User: The target is the toxin RelE3 from Methanocaldococcus jannaschii. The site is a mostly helical surface near its N-terminus, together with a short stretch of strand.

Target sequence: MKVLFAKTFVKDLKHVPGHIRKRIKLIIEECQNSNSLNDLKLDIKKIKGYHNYYRIRVGNYRIGIEVNGDTIIFRRVLHRKSIYDYFP

Starting nanobody: QLQLVESGGGLVQPGGSLRLSCEASGSTSDIFAEAWYRQAPGKQRELVAWIFINGAIIYADSVKGRFTISRDNAKNTVYLQMNSLRPEDTAIYYCAALTFDFDDDPEHWGKGTPVTVSS

Structure prediction before any mutation:
């Protein structure tokens, strides 16, 4: 899949603990090497009320993603207590 | 251990062009993204552009169409080609890197290279 990043994702990533950042690196690599969401070995859930928005669980953190065709956009990465206040 | 060194700044007339370079050395294997930021006197530091390890690029709206970020992986160097320069582009330009490593501070900064756009 084609992987893109939002400005907000980069800002969020600066505040993510190092051990979670390492896991995010692996998640990004898996997304790049896969053909679809269904091929991912990740804890992915669709965001209720939206067609294209999902979240990936990484410990106490959540990655907000937008999927358009073969393109996945990493939009947010926030603590589980915060993500749904800001994503989508 | 990750070191970033900027070069290529200077004085240029409005409408001119300048190319900045940022060479990374040391522990470069965990770089997620490299960026150019700038800070004008009396202003907050602002994003100019990111380039990600996978080649994805983000530009600030103020520089789209005028500035181009690129990377030469063989040289561990990121470039910023600045065209159609304006007086408001006058700033200190900083190279930055964001890493996936275990360090508490994922951000790494160069010392900056000054750019002055004046007639």
């Amino acid at each position: 899949m084609k992987v893109l990043f939002a400005k907000t994702f980069v800002k969020d990533l600066k505040h993510v603990p190092g051990h979670i950042r390492k896991r995010i690196k692996l998640i990004i690599e898996e997304c790049q090497n896969s053909n679809s969401l269904n091929d991912l070995k990740l804890d992915i859930k669709k965001i209720k009320g939206y067609h294209n928005y999902y979240r990936i669980r990484v410990g106490n953190y959540r990655i907000g993603i937008e999927v358009n065709g073969d393109t996945i956009i990493f939009r947010r990465v926030l603590h589980r207590k915060s993500i749904y206040d800001y994503f989508p | 251990q990750l070191q970033l060194v900027e070069s290529g700044g200077g004085l240029v007339q409005p409408g001119g062009s300048l190319r900045l370079s940022c060479e990374a050395s040391g522990s470069t294997s965990d770089i997620f993204a490299e960026a150019w930021y700038r800070q004008a006197p009396g202003k907050q530091r602002e994003l100019v552009a990111w380039i990600f390890i996978n080649g994805a690029i983000i530009y600030a709206d103020s520089v789209k169409g005028r500035f181009t970020i690129s990377r030469d992986n063989a040289k561990n160097t990121v470039y910023l080609q600045m065209n159609s320069l304006r007086p408001e582009d006058t700033a200190i330009y900083y190279c930055a890197a964001l890493t996936f490593d275990f360090d508490d501070d994922p951000e790494h900064w160069g010392k900056g290279t000054p750019v002055t756009v004046s007639s």

How does the binder sit there?

Advisor: Every structure and binding effect here is computed, so however plausible, none is a measurement. Numbering is sequential along each chain, with no antibody scheme. The binder's CDR2 covers target Phe5 and Val10, CDR1 reaches a neighboring hydrophobic patch, and CDR3 runs past target Lys14 and Arg21. This design is our template until a mutant improves on it.

User: Binder Phe32 rests against target Phe5, Phe9, Leu13 and Ile28. Predict the consequence of Phe32Leu for target engagement.

Advisor: Probably no change in engagement, so the template stays. Leucine only grazes target Leu13 and Ile28, and the contacts don't explain why so much lost packing is tolerated.

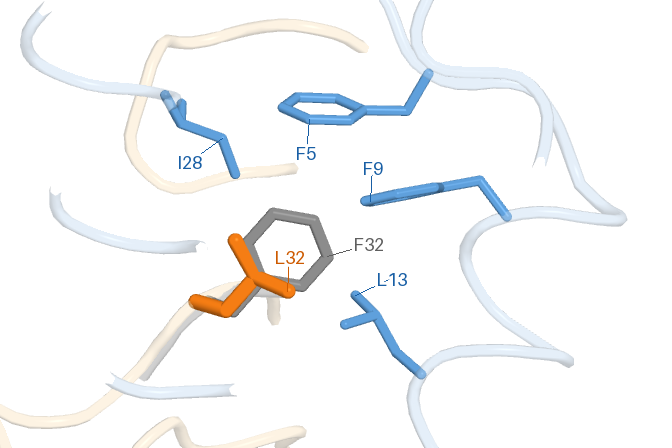
Phe32Leu, with the old side chain in gray, the new one in orange, and target Phe5, Phe9, Leu13 and Ile28 in blue. Only one of the repeated predictions is pictured each time, with dashes for its possible hydrogen bonds; the discussion ignores those that don't recur across predictions.

User: In CDR3, Leu98 touches target Leu13 and Lys14. Does Leu98Asp make a better or a worse binder?

Advisor: Neither; it is predicted to stay comparable and is not kept. Aspartate forms a salt bridge with target Lys14, which may offset the lost hydrophobic contact.

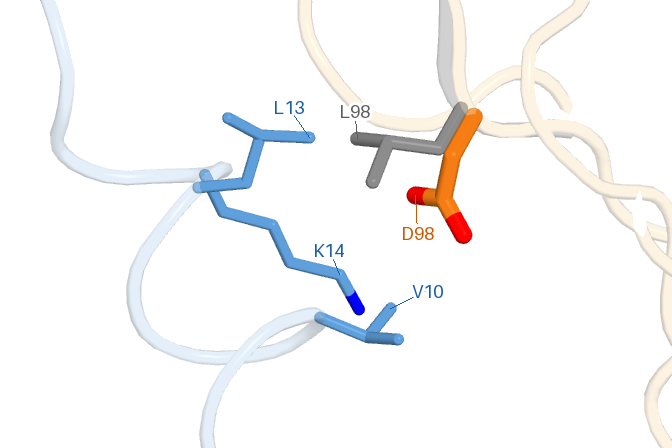
Leu98Asp beside target Val10, Leu13 and Lys14.

User: Ala56 in CDR2 lies against target Phe5. Does the Ala56Tyr mutant bind more tightly than the template?

Advisor: No, predicted binding is essentially unchanged, and alanine stays. Tyrosine reaches target Leu4 as well as Phe5, so there seems to be room here but little reward for filling it.

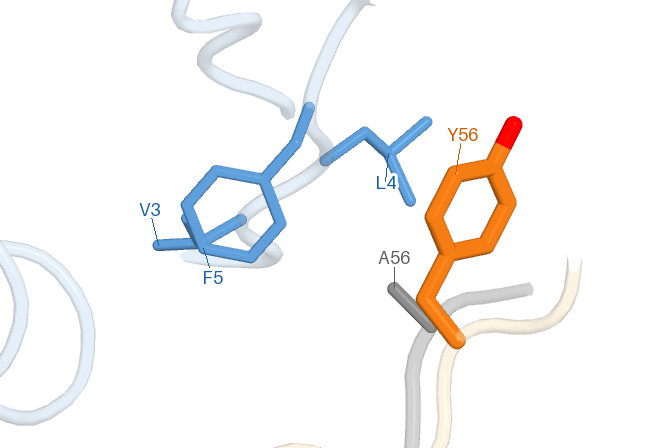
Ala56Tyr with target Val3, Leu4 and Phe5.

User: Glu107 in CDR3 lies along target Lys14 and forms a salt bridge with it. Could Glu107Trp cost the binder some grip?

Advisor: No, the modelled grip stays as before, as does the template. Tryptophan covers target Val10 and Lys14, perhaps making up for the missing charge pair.

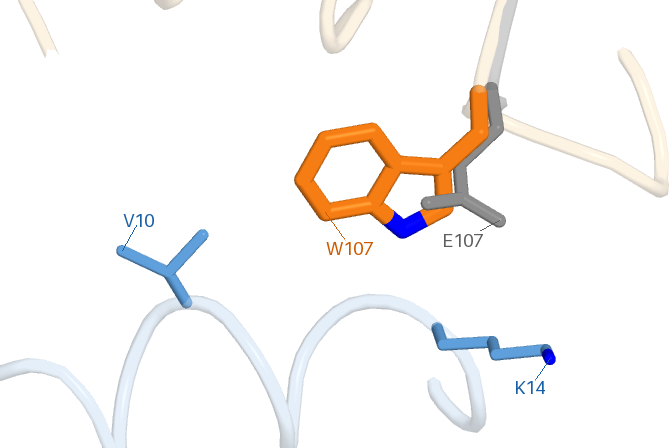
Glu107Trp near target Val10 and Lys14.

User: Ile58 in CDR2 leans on target Lys7. What's the binding verdict on Ile58Phe?

Advisor: Indifferent: no real change is predicted, so isoleucine remains. The ring meets the same lysine, whose hydrocarbon stem apparently suits either nonpolar partner.

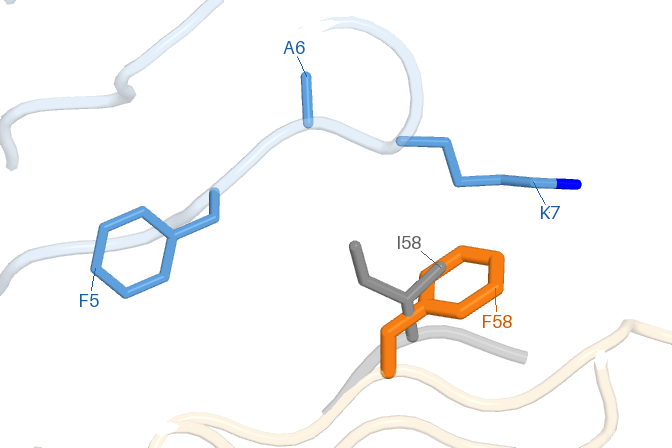
Ile58Phe alongside target Phe5, Ala6 and Lys7.

User: Asn54 in CDR2 hydrogen-bonds to the target's Val3 backbone and touches its Phe5 and Gln32. Predict how Asn54Phe affects engagement.

Advisor: Probably far weaker engagement, so it is dropped. No reliable pose emerges, but phenylalanine cannot make that side-chain hydrogen bond and may be too bulky beside the strand.

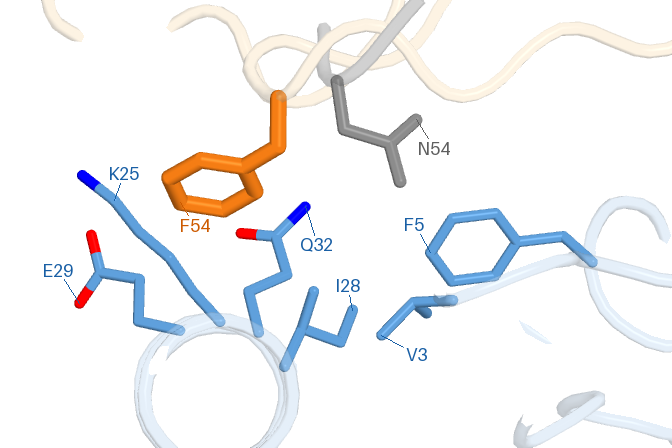
Asn54Phe with target residues including Val3, Phe5, Ile28 and Gln32.

User: Phe52 in CDR2 sits on target Phe5 and Val10. Would Phe52Tyr give a better or a worse binder?

Advisor: A worse binder, by prediction, so phenylalanine stays. The mutant's placement is too uncertain to read contacts from, though a hydroxyl could be costly to bury against nonpolar residues.

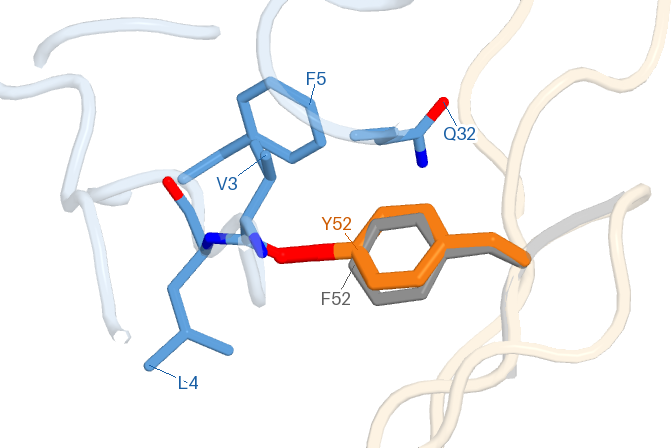
Phe52Tyr, with the old binder laid onto the new pose, near target Val3, Leu4, Phe5 and Gln32.

User: Ile53 in CDR2 has no consistent contact with the target. Does Ile53Phe bind more tightly than the template?

Advisor: Yes, it is predicted to bind more tightly, and it becomes the template. The ring reaches target Lys25, Ile28 and Glu29, while binder Asn54 gains a hydrogen bond to target Gln32. The larger side chain probably spans a gap to the helix.

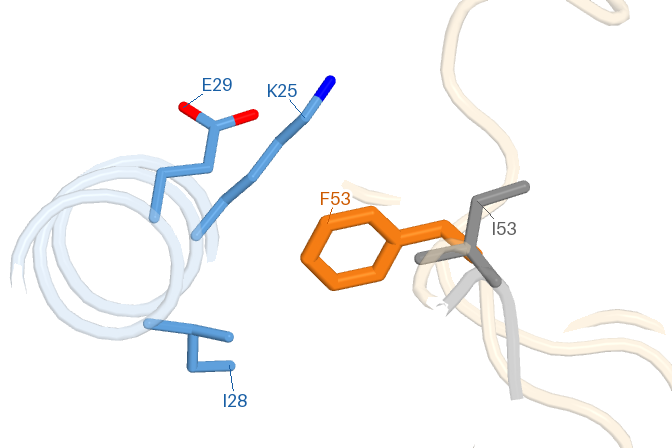
Ile53Phe beside target Lys25, Ile28 and Glu29.

User: In CDR3, Leu98 now only brushes target Val10 and Lys14, while Pro106 contacts target Lys14 and Arg21. Could Leu98Val + Pro106Ala cost some grip?

Advisor: No, the computed grip tightens, and both substitutions enter the template. Valine settles against target Lys14, and alanine keeps proline's partners. Binder Leu47 also meets target Lys7, and binder Asp30 pairs with target Lys22. Smaller residues may let the loop seat better, but neither substitution can be credited alone.

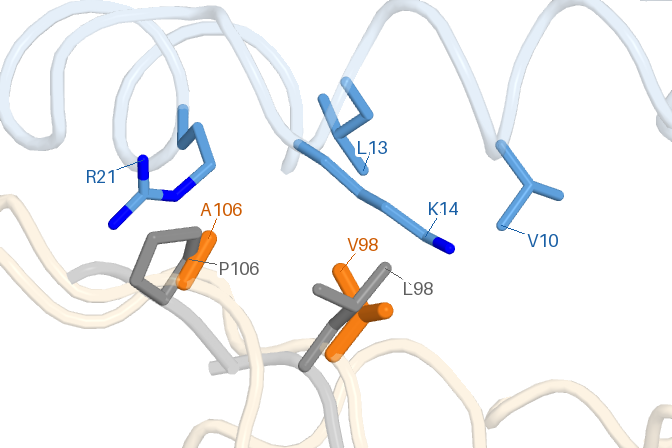
Leu98Val + Pro106Ala with target Val10, Leu13, Lys14 and Arg21.

User: Binder Phe32 now touches target Phe5, Phe9, Val10 and Leu13, and the backbone of CDR3's Thr99 hydrogen-bonds to target Arg21. What's the verdict on Phe32Leu + Thr99Asp?

Advisor: Unfavorable: weaker binding is expected, and neither is kept. Aspartate retains the backbone bond and adds a salt bridge to target Arg21, while leucine holds only target Leu13. Lost packing may contribute, but Phe32Leu alone is neutral on the starting design, so the aspartate or the changed context could be responsible.

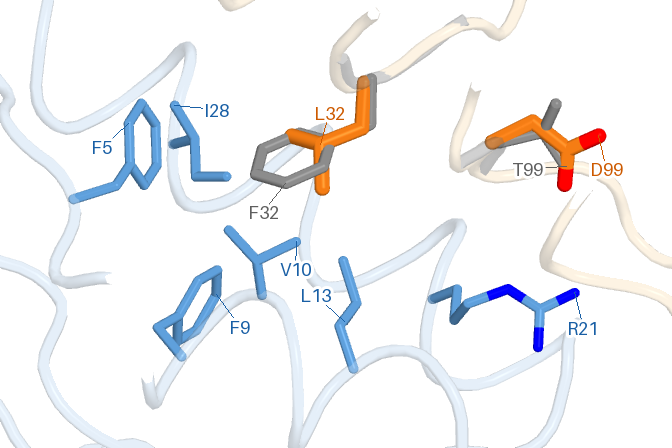
Phe32Leu + Thr99Asp among target residues including Phe5, Phe9, Leu13 and Arg21.

User: Phe100 in CDR3 lies against target Arg21, Lys25 and Ile28. Predict the consequence of Phe100Trp.

Advisor: Probably weaker engagement, so the template stands. Of those partners, tryptophan keeps only Lys25, and binder Asp30 loses its salt bridges to target Lys22 and Lys25. The larger ring seems to fit this space poorly.

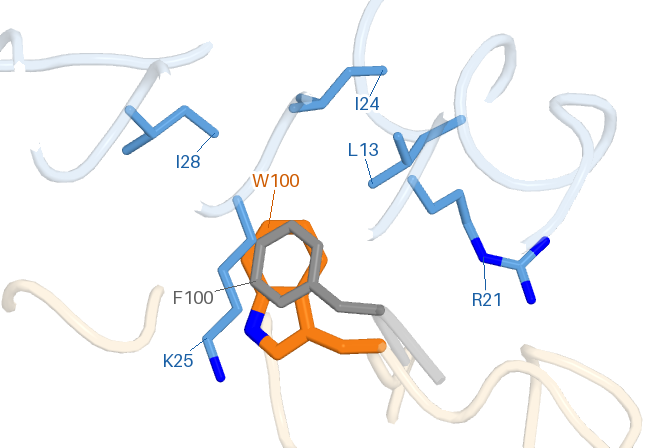
Phe100Trp near target Leu13, Arg21, Ile24, Lys25 and Ile28.

User: Binder Asn54 now hydrogen-bonds to the target's Gln32 and Val3 backbone, and touches its Phe5. Is Asn54Tyr a better or a worse binder?

Advisor: A far worse binder in the prediction, and it is discarded. As with phenylalanine here, there is no dependable pose. A hydroxyl apparently cannot make a large ring stand in for a compact amide.

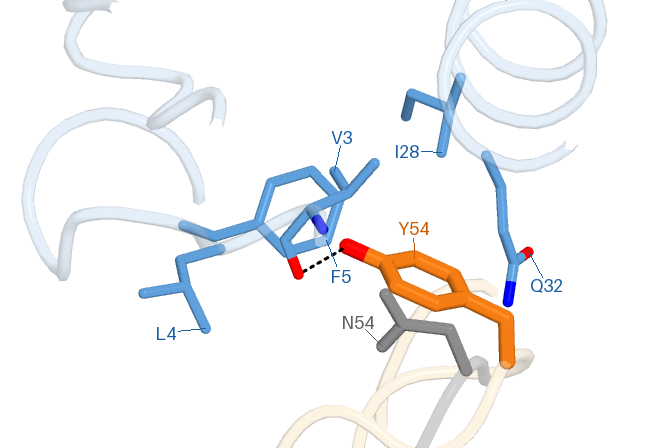
Asn54Tyr with target Val3, Leu4, Phe5, Ile28 and Gln32.

User: Binder Ala106 nestles against target Lys14 and Arg21. Does Ala106Gln bind more tightly than the template?

Advisor: No; predicted binding is weaker, so alanine stays. Glutamine still touches target Lys14 and hydrogen-bonds to the backbone there and at His15, but leaves target Arg21. Binder Asp30 loses its salt bridges, and binder Phe32 loses target Phe5. Accommodating the longer side chain may shift the binder.

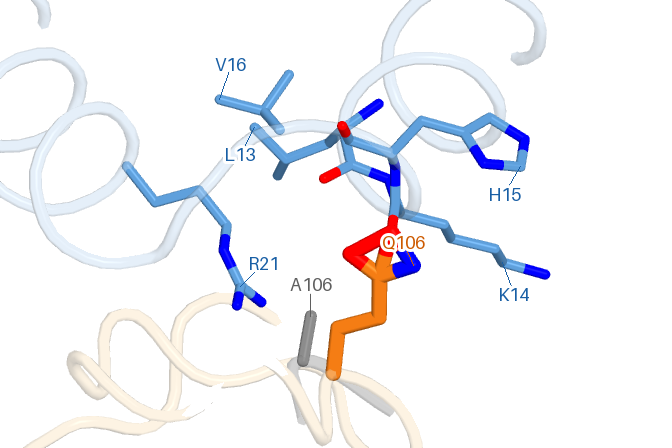
Ala106Gln beside target Leu13, Lys14, His15, Val16 and Arg21.

User: Asp101 in CDR3 hydrogen-bonds through its backbone to target Arg21. Could Asp101Gly cost some grip?

Advisor: No, the modelled grip tightens slightly, and this mutant becomes the template. The backbone bond survives, although binder Asp30 loses its salt bridge to target Lys25. The contacts don't explain the gain; glycine might ease the loop's turn.

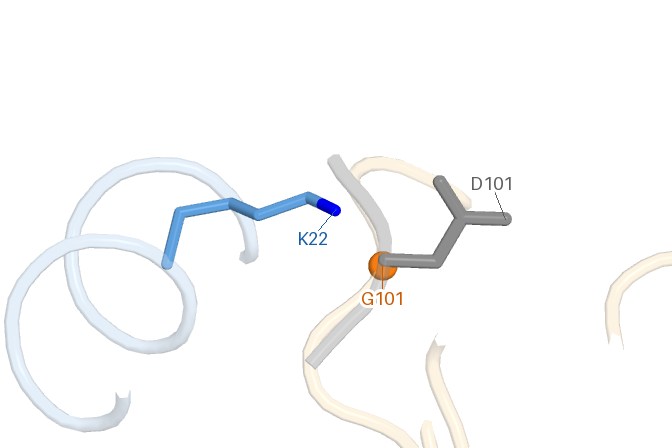
Asp101Gly near target Lys22.

User: Binder Ile58 still rests on target Lys7. What's the binding verdict on Ile58Asp?

Advisor: Unfavorable: predicted binding weakens, and isoleucine remains. Despite its opposite charge, aspartate hardly reaches the lysine, and binder Leu47 loses contact with it too. Since phenylalanine is tolerated here, nonpolar packing is probably what counts.

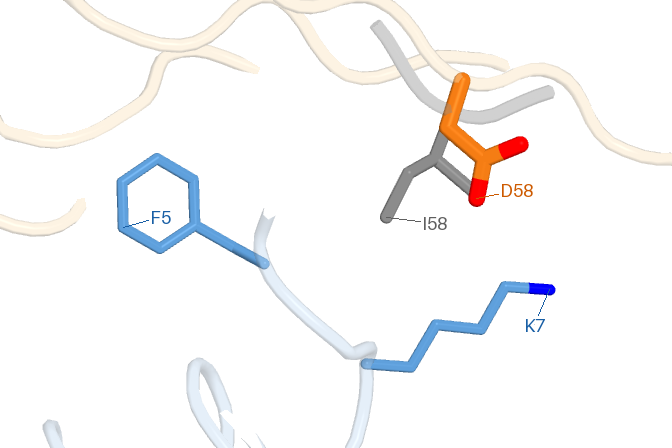
Ile58Asp with target Phe5 and Lys7.

User: Binder Ala56 now just skims target Val3, Leu4 and Phe5. Predict what Ala56Val does to engagement.

Advisor: Probably no change, so it is not carried forward. Valine contacts target Leu4, but as with tyrosine, extra packing at this position seems to add little.

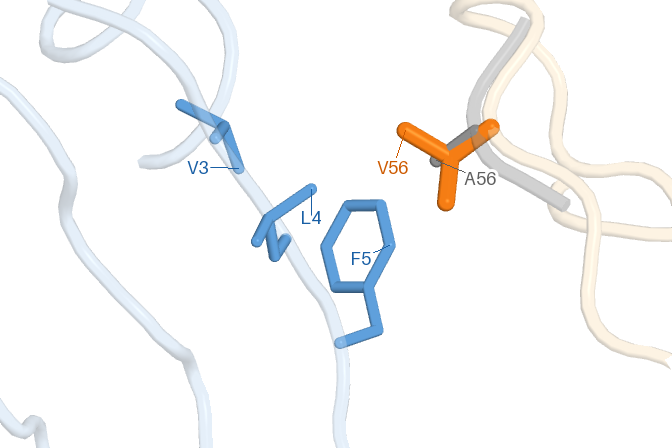
Ala56Val alongside target Val3, Leu4 and Phe5.

User: Binder Phe52 still covers target Phe5 and Val10. On the present template, does Phe52Tyr make a better or a worse binder?

Advisor: A far worse binder is predicted, so it is dropped. Tyrosine keeps both partners, while binder Asn54 loses its hydrogen bond to target Gln32. The hydroxyl may be poorly accommodated and nudge CDR2, though the contacts hardly explain so large a loss.

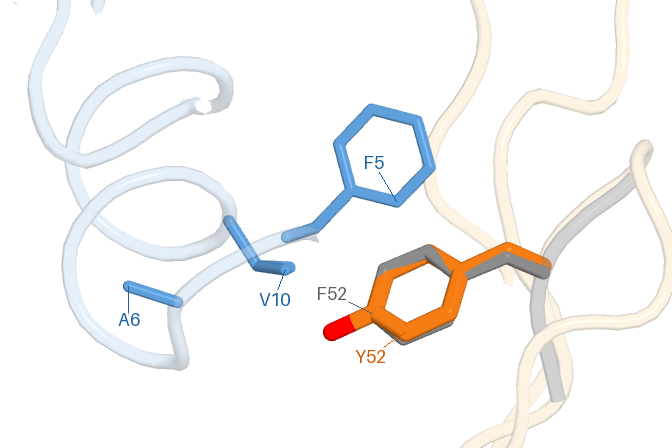
Phe52Tyr beside target Phe5, Ala6 and Val10.

User: Binder Phe53 now leans on target Ile28. Does Phe53Leu bind more tightly than the template?

Advisor: No; computed binding is weaker, and phenylalanine stays. Like the original isoleucine, leucine makes no lasting target contact, and the bond from binder Asn54 to target Gln32 disappears. This suggests that hydrophobicity is not enough without the ring's reach.

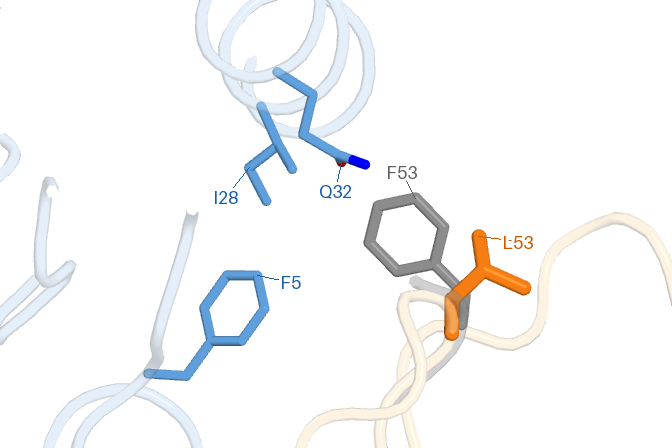
Phe53Leu with target Phe5, Ile28 and Gln32.

User: Which design is best overall?

Advisor: The one carrying Ile53Phe + Leu98Val + Asp101Gly + Pro106Ala. It is predicted to bind far better than the starting nanobody, with moderate confidence in the modelled interface.

Final sequence: QLQLVESGGGLVQPGGSLRLSCEASGSTSDIFAEAWYRQAPGKQRELVAWIFFNGAIIYADSVKGRFTISRDNAKNTVYLQMNSLRPEDTAIYYCAAVTFGFDDDAEHWGKGTPVTVSS

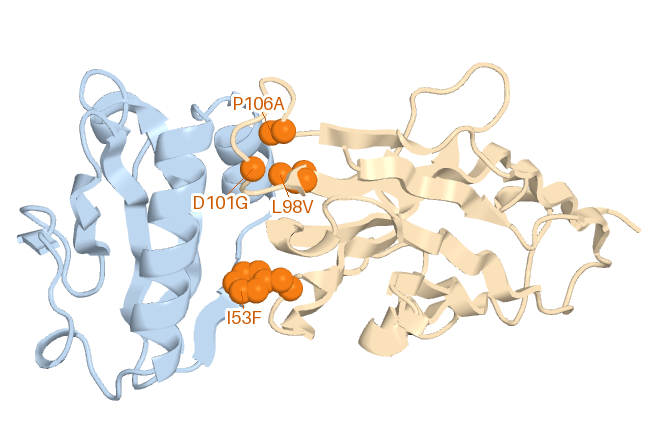
The whole final complex, with the target in pale blue, the binder in pale orange, and side chains that differ from the start as orange spheres.

User: What does this target want from a binder?

Advisor: The predictions favor aromatic cover for its nonpolar surface: binder Phe32, Trp50 and Phe52 over target Phe5, Phe9, Val10 and Leu13, and binder Phe53 and Phe100 against target Ile28. They also favor a compact hydrogen-bonding residue at binder position 54, as asparagine provides, and a nonpolar one at 58 against target Lys7.

In CDR3, the backbone at 99, 101 and 103 holds target Arg21. Small side chains are favored nearby, with binder Val98 and Ala106 as a pair and Gly101 by a slight margin. Binder positions 56 and 107 tolerate the substitutions tried without benefiting.

On the binder, the predictions argue most strongly against aromatic rings at 54 and tyrosine at 52, and also against leucine at 53, aspartate at 58, tryptophan at 100 and glutamine at 106. Although the site is rich in lysine and arginine, no mutant that adds an aspartate improves predicted binding, so a close fit looks more useful than extra negative charge.